# Antibody Fv variants against a Streptomyces family I36 peptidase inhibitor

Target, peptidase inhibitor family I36 from Streptomyces: MAGAWGVVGSAPAVSAEPGCEIRENSPHADWGGMSFPIDLYCTNTPGDVTSQSFFGSPVTGRMTKTTSWFVCWKIGAPHSGKNSVWYYTKGDEVVNNPGQQGWGYMPASALGTTKAPFPGLRKCSWG

Starting Fv, numbered sequentially along each chain: VH: QVQLQQSGPRLVRPSQTLSLTCAISGDSISSSNNFWSWIRQSPSRGLEWLGRTKVRPRPNNYYAVSVKSRITVNPDTSRNQFTLQLNSVTPEDTALYYCARQYNNQYGGDYFDYWGQGTLVTVSS VL: QSALTQPASVSGSPGQSITISCTGTSSDVGDLYFISWYQQHPDKAPKVLLYDVTKRPSGVSSRFSGSKSGNTASLTISGLQAEDQADYHCSSDTYLDGWVFGGGTKLTVL

Backbone model:
Amino acid sequence: MAGAWGVVGSAPAVSAEPGCEIRENSPHADWGGMSFPIDLYCTNTPGDVTSQSFFGSPVTGRMTKTTSWFVCWKIGAPHSGKNSVWYYTKGDEVVNNPGQQGWGYMPASALGTTKAPFPGLRKCSWG
Amino acid sequence: QVQLQQSGPRLVRPSQTLSLTCAISGDSISSSNNFWSWIRQSPSRGLEWLGRTKVRPRPNNYYAVSVKSRITVNPDTSRNQFTLQLNSVTPEDTALYYCARQYNNQYGGDYFDYWGQGTLVTVSS
Amino acid sequence: QSALTQPASVSGSPGQSITISCTGTSSDVGDLYFISWYQQHPDKAPKVLLYDVTKRPSGVSSRFSGSKSGNTASLTISGLQAEDQADYHCSSDTYLDGWVFGGGTKLTVL
């Protein structure tokens, strides 16, 4: 095998565990045109996607899938996972605020990993 | 080496606007890795975060609830500096004012890693 | 009242270890997952000692260590030196994208 074994220098940064992995070539853009070239593809509990990173904020989307992608994390209200990490994502159903196209946040306790924030996922640039 | 150099008047009359400037060297105000904050310190309230600005990827300003009706933090990308404006000051605004770089830690919480020298502002008639 | 409560003062002798506590009193600071600590000498700006509870920025002595248990974070200074006499502040993000500082602790080295 004479090819690019080791796959060109980008391979060493892969973060993965059973059911969760960082994907470096899975681009997304949100309703406002913000670009996210990297995601966390991870198992999750179905649930609400909220407009803000706290419970009680308007529900913008519904995540009905059990494996979904998450594009960045931010600090939000504490939740049952004993941390304040929330992940930015898009629900597969739109609920309220249709202009947001189902984008919003899910708490880290909804993801199938104990790591929060998941290694290799960037914090949302807005904080 | 990052340095933050503060300037502005040290005496302001009640009801006027407090204006301070923080000049940045060794980094860019447009850095995507940092927010730029104002923090003040007084004997009665200790350290108190007031607000921040971030230029990239898009403007993102945020202010503490206690002052948000009176405060503006403005970036000036051409001069590599940012300003604090606090309107309608009272003697309660007398404090030592700091600017600080808020490092946007991608894998954890942010922290204030570089601070200006401090400006003691007295609000008095 | 600050959402982070610190003792007003602590004291110790050279060579001893001392611990300064920082207790969350409000849901705004969560479980103190992202606590940072600052040292402030008289007439000087604060200097960051720790972030993310336990991590030291480059150039900070390993004599400074941090921990947390429940809603209380702790700064420990081992091998206490005269130069450690200063004010110490804890700080946390809040979930509304603001910041809070504890009231500060004055450390006296006897």

All structures and effects on binding described here are computational predictions, not measurements.

## CDR-L1 and CDR-L3

Together, VL p.Asp31Leu and VL p.Gly98Arg are expected to improve binding over the starting design. In CDR-L1, Asp31 only grazes target Lys82 and Asn83, whereas Leu31 rests against Asn83. Position 98 in CDR-L3 has no stable target contact before or after. Elsewhere, VH Arg58 gains a salt bridge to target Asp30 and VH Gln106 loses hydrogen bonds. Closer packing by leucine may help, but neither edit is tested alone. Both are carried forward.

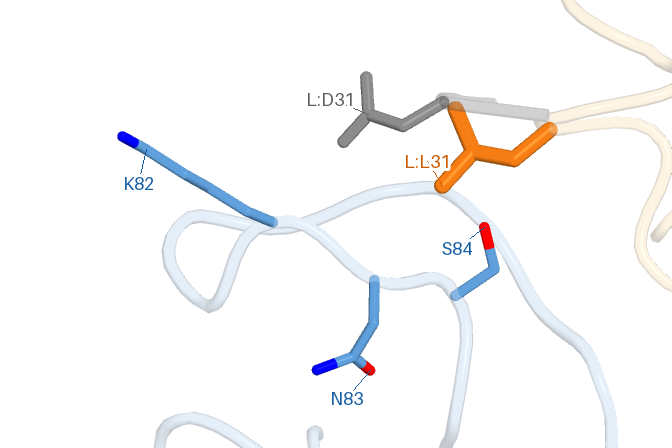
VL p.Asp31Leu beside target Lys82, Asn83 and Ser84, with the old side chain gray, the new one orange and target residues blue. These views use one predicted model apiece and draw its polar contacts as dashes; the text follows the consensus of the predictions, so the two can differ.

For the VL p.Asp93Tyr variant, we would expect stronger binding than for the best design so far. Asp93 in CDR-L3 has no steady partner, while Tyr93 lies against target Ile75 and Gly127 and hydrogen-bonds to Lys74 and the Gly127 backbone. The larger side chain probably spans a gap that aspartate leaves open, offering both a nonpolar face and a polar tip. The edit is kept.

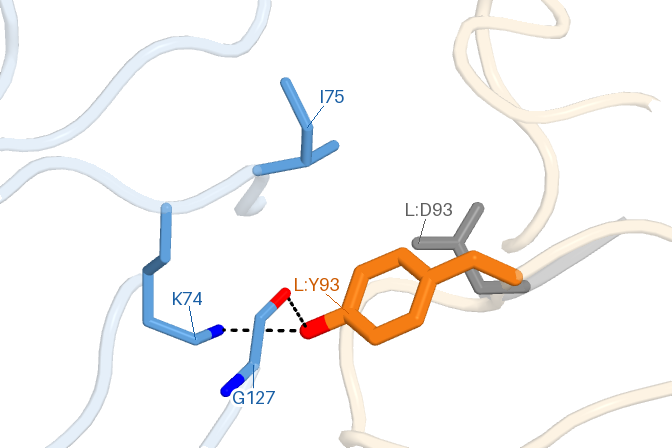
VL p.Asp93Tyr with target Lys74, Ile75 and Gly127.

## The loops around target Lys123 and Ile75

In predicted binding, the variant combining VH p.Asn104Asp and VL p.Tyr33Asn underperforms the best design so far. In CDR-H3, Asp104 forms a salt bridge with target Lys123 but gives up asparagine's packing against Ser125 and its hydrogen bond to that backbone. In CDR-L1, Asn33 retains none of tyrosine's contacts with target Ile75 and Ser84. Either loss could contribute, and the pair is dropped.

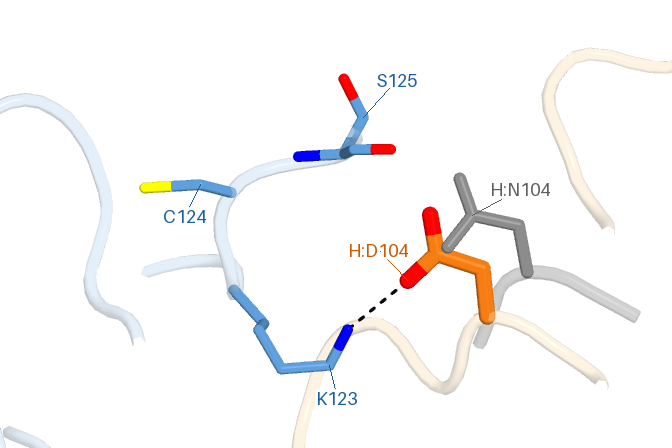
VH p.Asn104Asp with target Lys123, Cys124 and Ser125.

On its own, VH p.Asn104Asp is expected to weaken binding. It again trades the target Ser125 contacts for a salt bridge to Lys123, and VL Tyr33 loses its hydrogen bond to the target Ser84 backbone. An aspartate side chain cannot donate a hydrogen bond as an amide can, and the new charge pair apparently does not compensate. Asn104 stays.

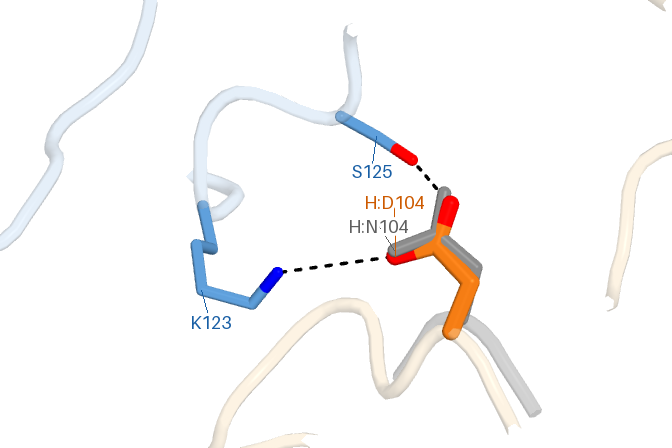
VH p.Asn104Asp with target Lys123 and Ser125.

With VL p.Tyr33Phe and VL p.Phe34Arg, we would expect far weaker binding than for the best design so far. Phe33 touches target Trp73 and Ile75 but loses the bond to the Ser84 backbone. Its CDR-L1 neighbor Phe34 lies against target Trp73, Ile75 and Lys123; Arg34 keeps Ile75 and bonds to the Gly127 backbone, but brings positive charge close to Lys123. Repulsion and lost aromatic packing are plausible causes, though the edits are not separated. Neither is kept.

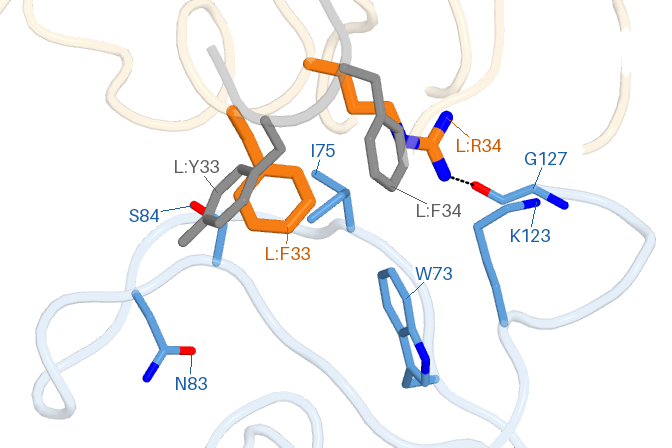
VL p.Tyr33Phe and p.Phe34Arg with target Trp73, Ile75, Asn83, Ser84, Lys123 and Gly127.

## CDR-H2 and the CDR3 loops

The variant carrying VH p.Arg58Ser and VL p.Asp97Tyr falls far below the best design so far in predicted binding. Before the edits, Arg58 in CDR-H2 pairs with target Asp30 and leans on Met34, while Asp97 in CDR-L3 pairs with target Lys74. Neutral replacements cannot form these salt bridges, which may explain the decline. The variant cannot be placed reliably on the target, so its new contacts are unknown. It is discarded.

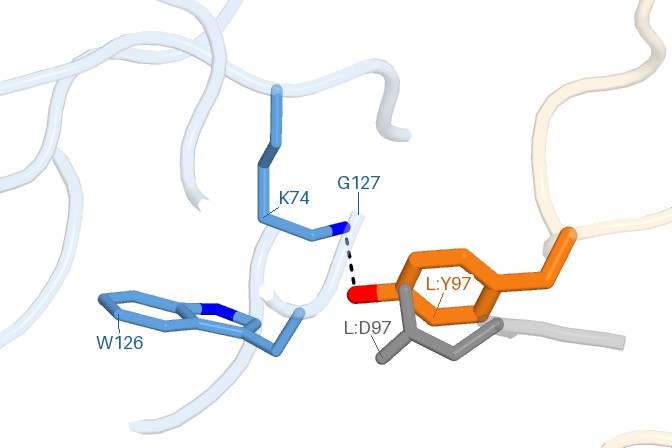
VL p.Asp97Tyr with target Lys74, Trp126 and Gly127.

VH p.Tyr107Ile is predicted to weaken binding. Tyr107 in CDR-H3 lies along target Leu121 and Arg122, whereas Ile107 only brushes Trp73 and Lys123. The hydrogen bond from VL Tyr93 to target Lys74 also disappears. A short, branched side chain probably covers this target loop less well than a flat ring, and tyrosine is retained.

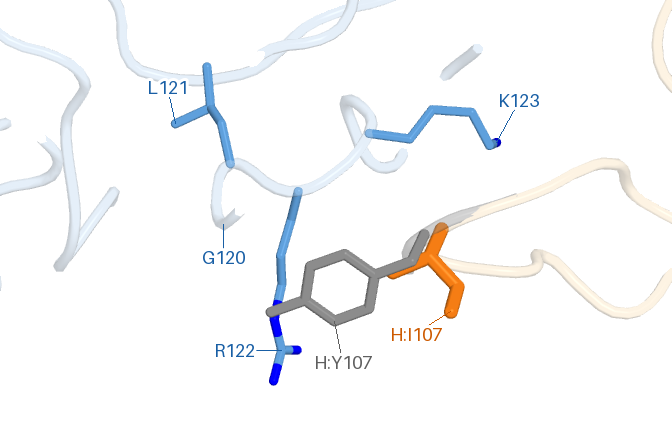
VH p.Tyr107Ile with target Gly120, Leu121, Arg122 and Lys123.

For the VL p.Tyr95Leu variant, we would expect weaker binding than for the best design so far. Tyr95 in CDR-L3 covers target Phe54, Gly76 and Ala77, and its backbone hydrogen-bonds to Lys74. Leu95 keeps only Gly76 and Ala77. Hydrophobicity alone seems insufficient where a ring can extend to the target's aromatic Phe54. The edit is dropped.

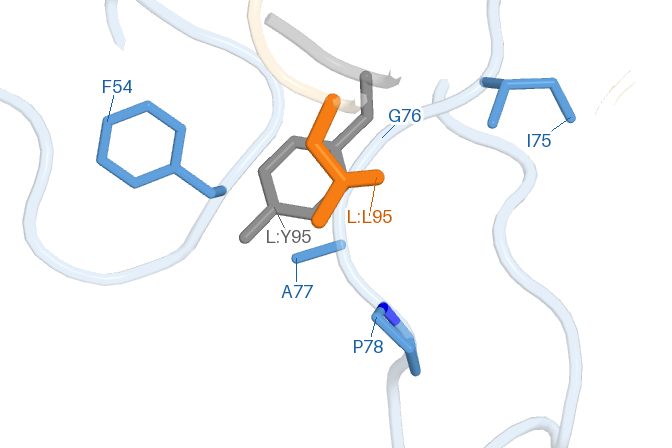
VL p.Tyr95Leu with target Phe54, Ile75, Gly76, Ala77 and Pro78.

The VH p.Asn60Thr variant outperforms the best design so far in modelled binding. Both asparagine and threonine at this CDR-H2 position merely skim target Trp126, so direct contacts do not explain the result. The effect may be indirect: VH Phe35 now meets target Trp126, VH Tyr62 bonds to that residue's backbone, and the VH Gly108 backbone bonds to target Lys123, although some CDR-L3 contacts lapse. Thr60 is carried forward.

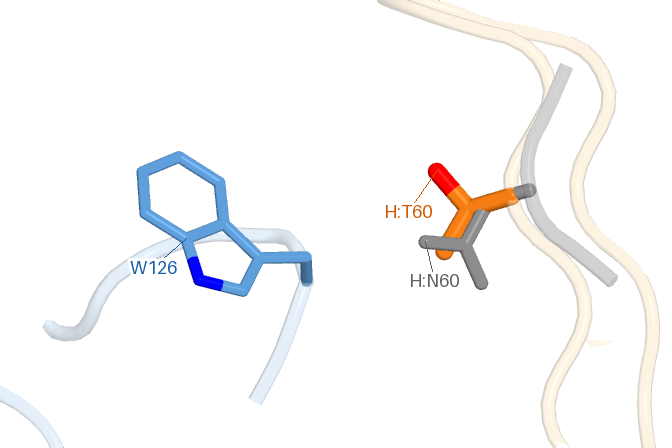
VH p.Asn60Thr with target Trp126.

## The VL tyrosines around target Ile75

Combining VL p.Tyr33Phe with VL p.Tyr95Thr is expected to weaken binding greatly. Phe33 still sits against target Ile75 and Ser84 but, lacking a hydroxyl, no longer bonds to the Ser84 backbone. Thr95 touches target Gly76 and Pro78, giving up tyrosine's contacts with Phe54, Ile75 and Ala77. Bonds from the CDR-H3 backbone to target Lys123 are also lost. The cost cannot be divided between the edits, and both are rejected.

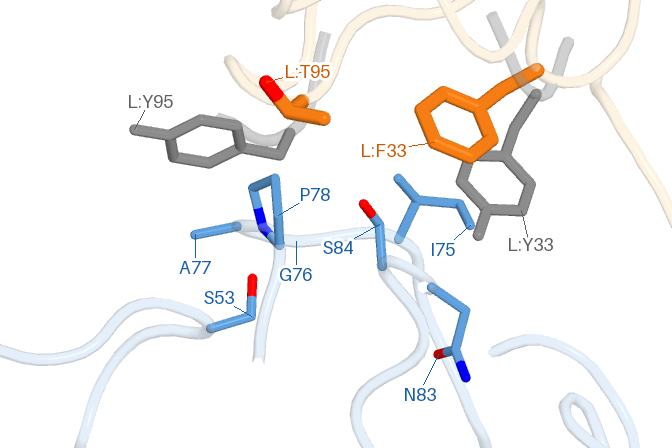
VL p.Tyr95Thr and p.Tyr33Phe with target Ser53, Ile75, Gly76, Ala77, Pro78, Asn83 and Ser84.

For VL p.Tyr33Asn together with the reversion VL p.Tyr93Asp, we would expect much weaker binding than for the best design so far. Asn33 lets go of target Ile75 and Ser84. Asp93 still touches target Ile75 but lacks tyrosine's hydrogen bonds to Lys74 and the backbones of Ile75 and Gly127. Small polar side chains probably leave this patch poorly covered. Both tyrosines stay.

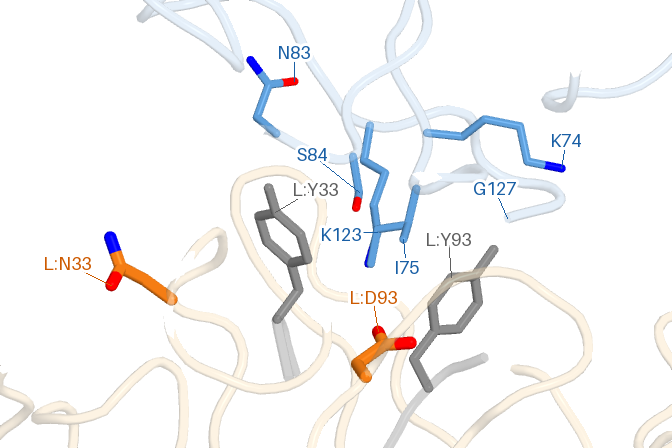
VL p.Tyr93Asp and p.Tyr33Asn with target Lys74, Ile75, Asn83, Ser84, Lys123 and Gly127.

The VL p.Tyr95Leu variant, now made with VH Thr60 present, greatly underperforms the best design so far in predicted binding. Of tyrosine's contacts with target Phe54, Ile75, Gly76 and Ala77, leucine holds only Gly76. VL Tyr33, VL Tyr93 and VH Arg52 also lose hydrogen bonds, suggesting that the ring helps seat the wider interface. Leucine is again set aside.

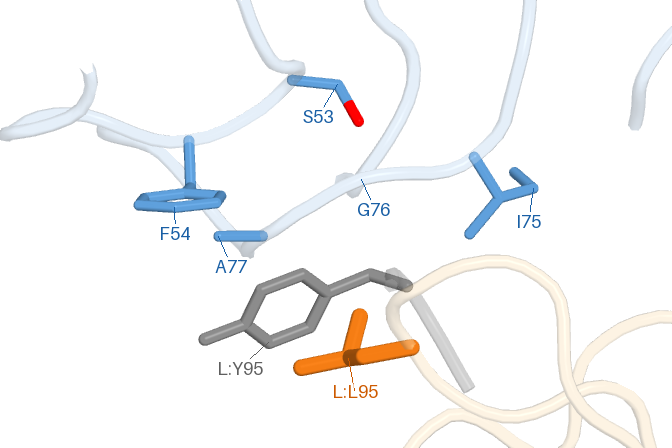
VL p.Tyr95Leu with target Ser53, Phe54, Ile75, Gly76 and Ala77.

## VH along the target's C-terminal segment

VH p.Gln106Val with VH p.Tyr107Asn is expected to weaken binding. Val106 preserves the main-chain hydrogen bond with target Lys123, which needs no particular side chain, but loses glutamine's bond to Arg122. Asn107 gives up tyrosine's packing against target Arg122 and only glances off Trp73 and Leu121. A looser hold on Arg122 is a likely shared cause, and neither edit is adopted.

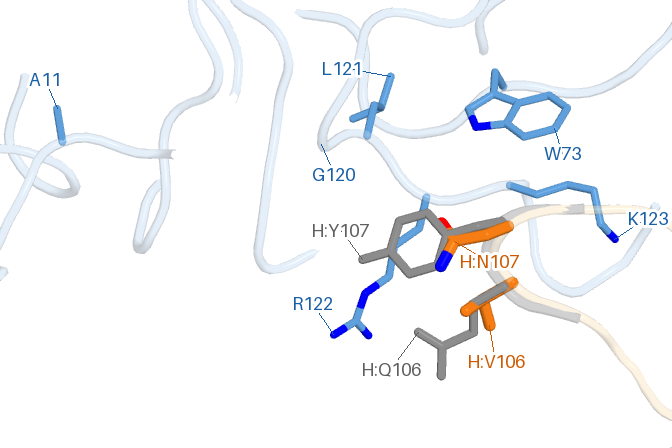
VH p.Tyr107Asn and p.Gln106Val with target Ala11, Trp73, Gly120, Leu121, Arg122 and Lys123.

With VH p.Pro57Ala and VH p.Asp110Tyr, we would expect binding far weaker than that of the best design so far. Pro57 in CDR-H2 has marginal contact with target Met34 and Ser125, and Ala57 has none that persists. In CDR-H3, Tyr110 replaces aspartate's salt bridge to target Lys123 with packing against Gly127 and bonds to the Ser125 and Gly127 backbones. The lost charge pair may outweigh these gains, though removing proline could also loosen CDR-H2. The pair is dropped.

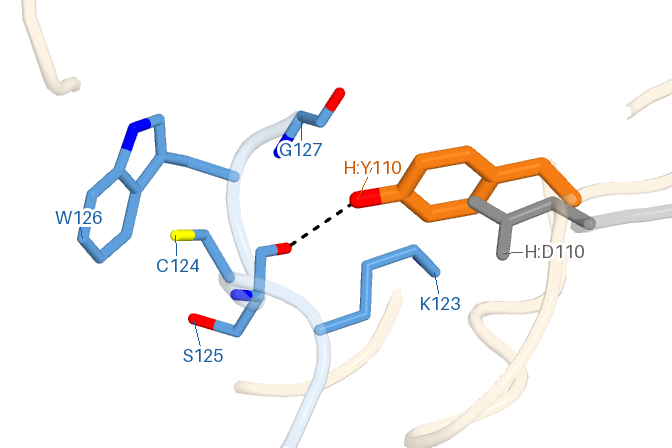
VH p.Asp110Tyr with target Lys123, Cys124, Ser125, Trp126 and Gly127.

The VH p.Asn105Gln variant trails the best design so far in computed binding. Either residue bonds to target Lys123 through its own backbone, so the direct contact does not account for the difference. However, VH Gln106 loses its bond to target Arg122, and VH Tyr62 its bond to the target Trp126 backbone. The extra methylene may disturb how CDR-H3 sits. Asn105 is retained.

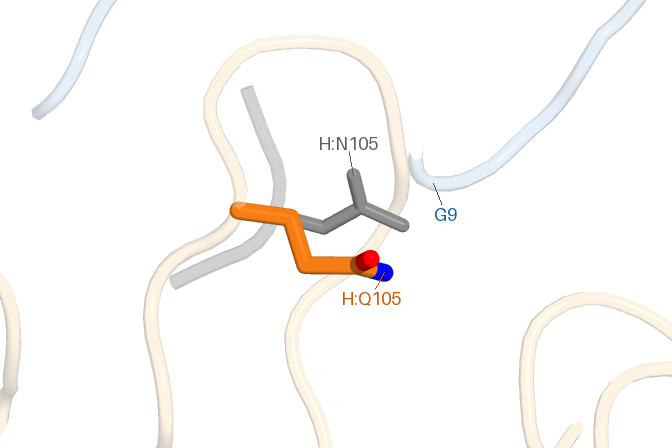
VH p.Asn105Gln with target Gly9.

## CDR-L1 beside target Ser84

VL p.Tyr33Asp is expected to weaken binding sharply. Tyr33 rests on target Ile75 and Ser84 and bonds to the Ser84 backbone, while Asp33 makes no lasting contact. VL Phe34 also parts from target Lys123, and VL Tyr93 loses its bond to target Lys74. A short carboxylate seems ill suited to this partly nonpolar surface, and the edit is rejected.

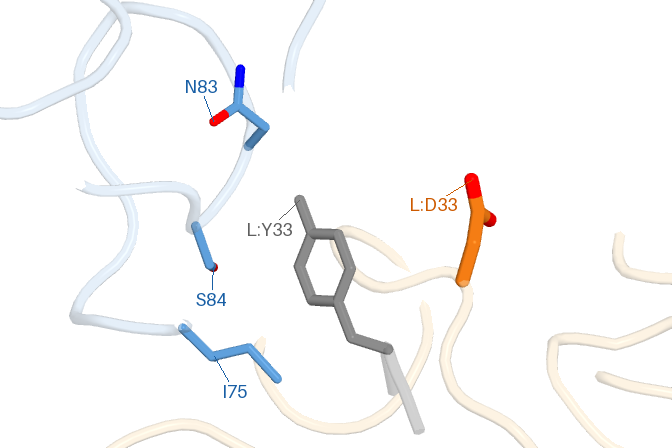
VL p.Tyr33Asp with target Ile75, Asn83 and Ser84.

For the VL p.Tyr33Asn variant, we would expect far weaker binding than for the best design so far. Asn33 loses the contacts with target Ile75 and Ser84, and the Fv shifts, bringing VL Leu31 against target Pro78 and Lys82. Because a neutral amide also fares badly, the missing tyrosine is a likelier explanation at this position than aspartate's charge. Tyr33 stays.

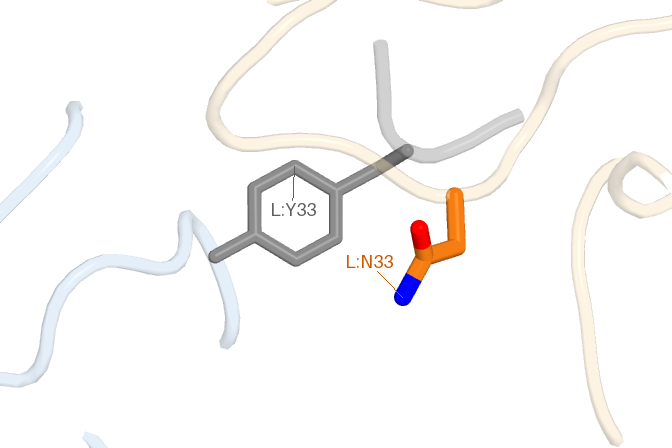
VL p.Tyr33Asn with the previous binder overlaid on the new pose and no target residue near enough to draw.

## The final interface

The best design overall carries VH p.Asn60Thr and VL p.Asp31Leu, p.Asp93Tyr and p.Gly98Arg. It is predicted to bind far better than the starting design, and its interface is modelled with moderate confidence.

Final Fv: VH: QVQLQQSGPRLVRPSQTLSLTCAISGDSISSSNNFWSWIRQSPSRGLEWLGRTKVRPRPTNYYAVSVKSRITVNPDTSRNQFTLQLNSVTPEDTALYYCARQYNNQYGGDYFDYWGQGTLVTVSS VL: QSALTQPASVSGSPGQSITISCTGTSSDVGLLYFISWYQQHPDKAPKVLLYDVTKRPSGVSSRFSGSKSGNTASLTISGLQAEDQADYHCSSYTYLDRWVFGGGTKLTVL

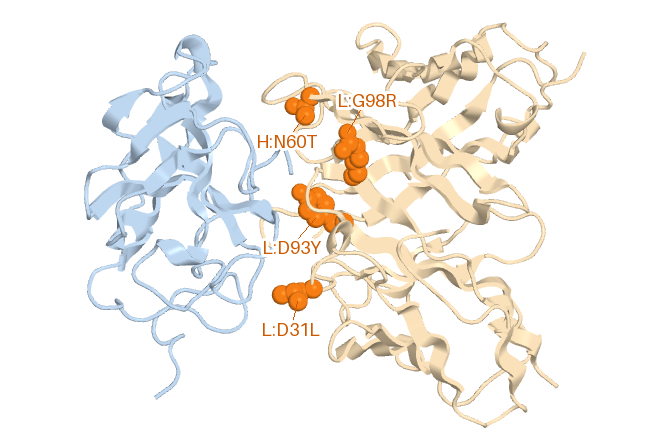
The final complex, with the target pale blue, the binder pale orange and side chains that differ from the start as orange spheres.

The predictions favor aromatic VL side chains around target Ile75. Tyr33 also bonds to the target Ser84 backbone, Tyr93 bonds to target Lys74, and Tyr95 extends to target Phe54; single edits support each of these tyrosines. Phe34 completes the cluster against target Trp73.

Along the target's C-terminal segment, they favor a neutral amide at VH 104 for the Ser125 backbone, asparagine over glutamine at VH 105, and a ring at VH 107 against Arg122. Threonine at VH 60 appears to help indirectly. Paired edits give less specific support to VL Leu31, VL Phe34, VH Gln106 and the salt bridges from VH Arg58, VH Asp110 and VL Asp97 to target Asp30, Lys123 and Lys74, respectively.

The predictions disfavor replacing the contacting tyrosines with aliphatic or small polar residues and, more tentatively, neutralizing those salt bridges or placing positive charge beside target Lys123. They also caution against buying a new contact with an existing one, since even a new salt bridge can come with weaker predicted binding.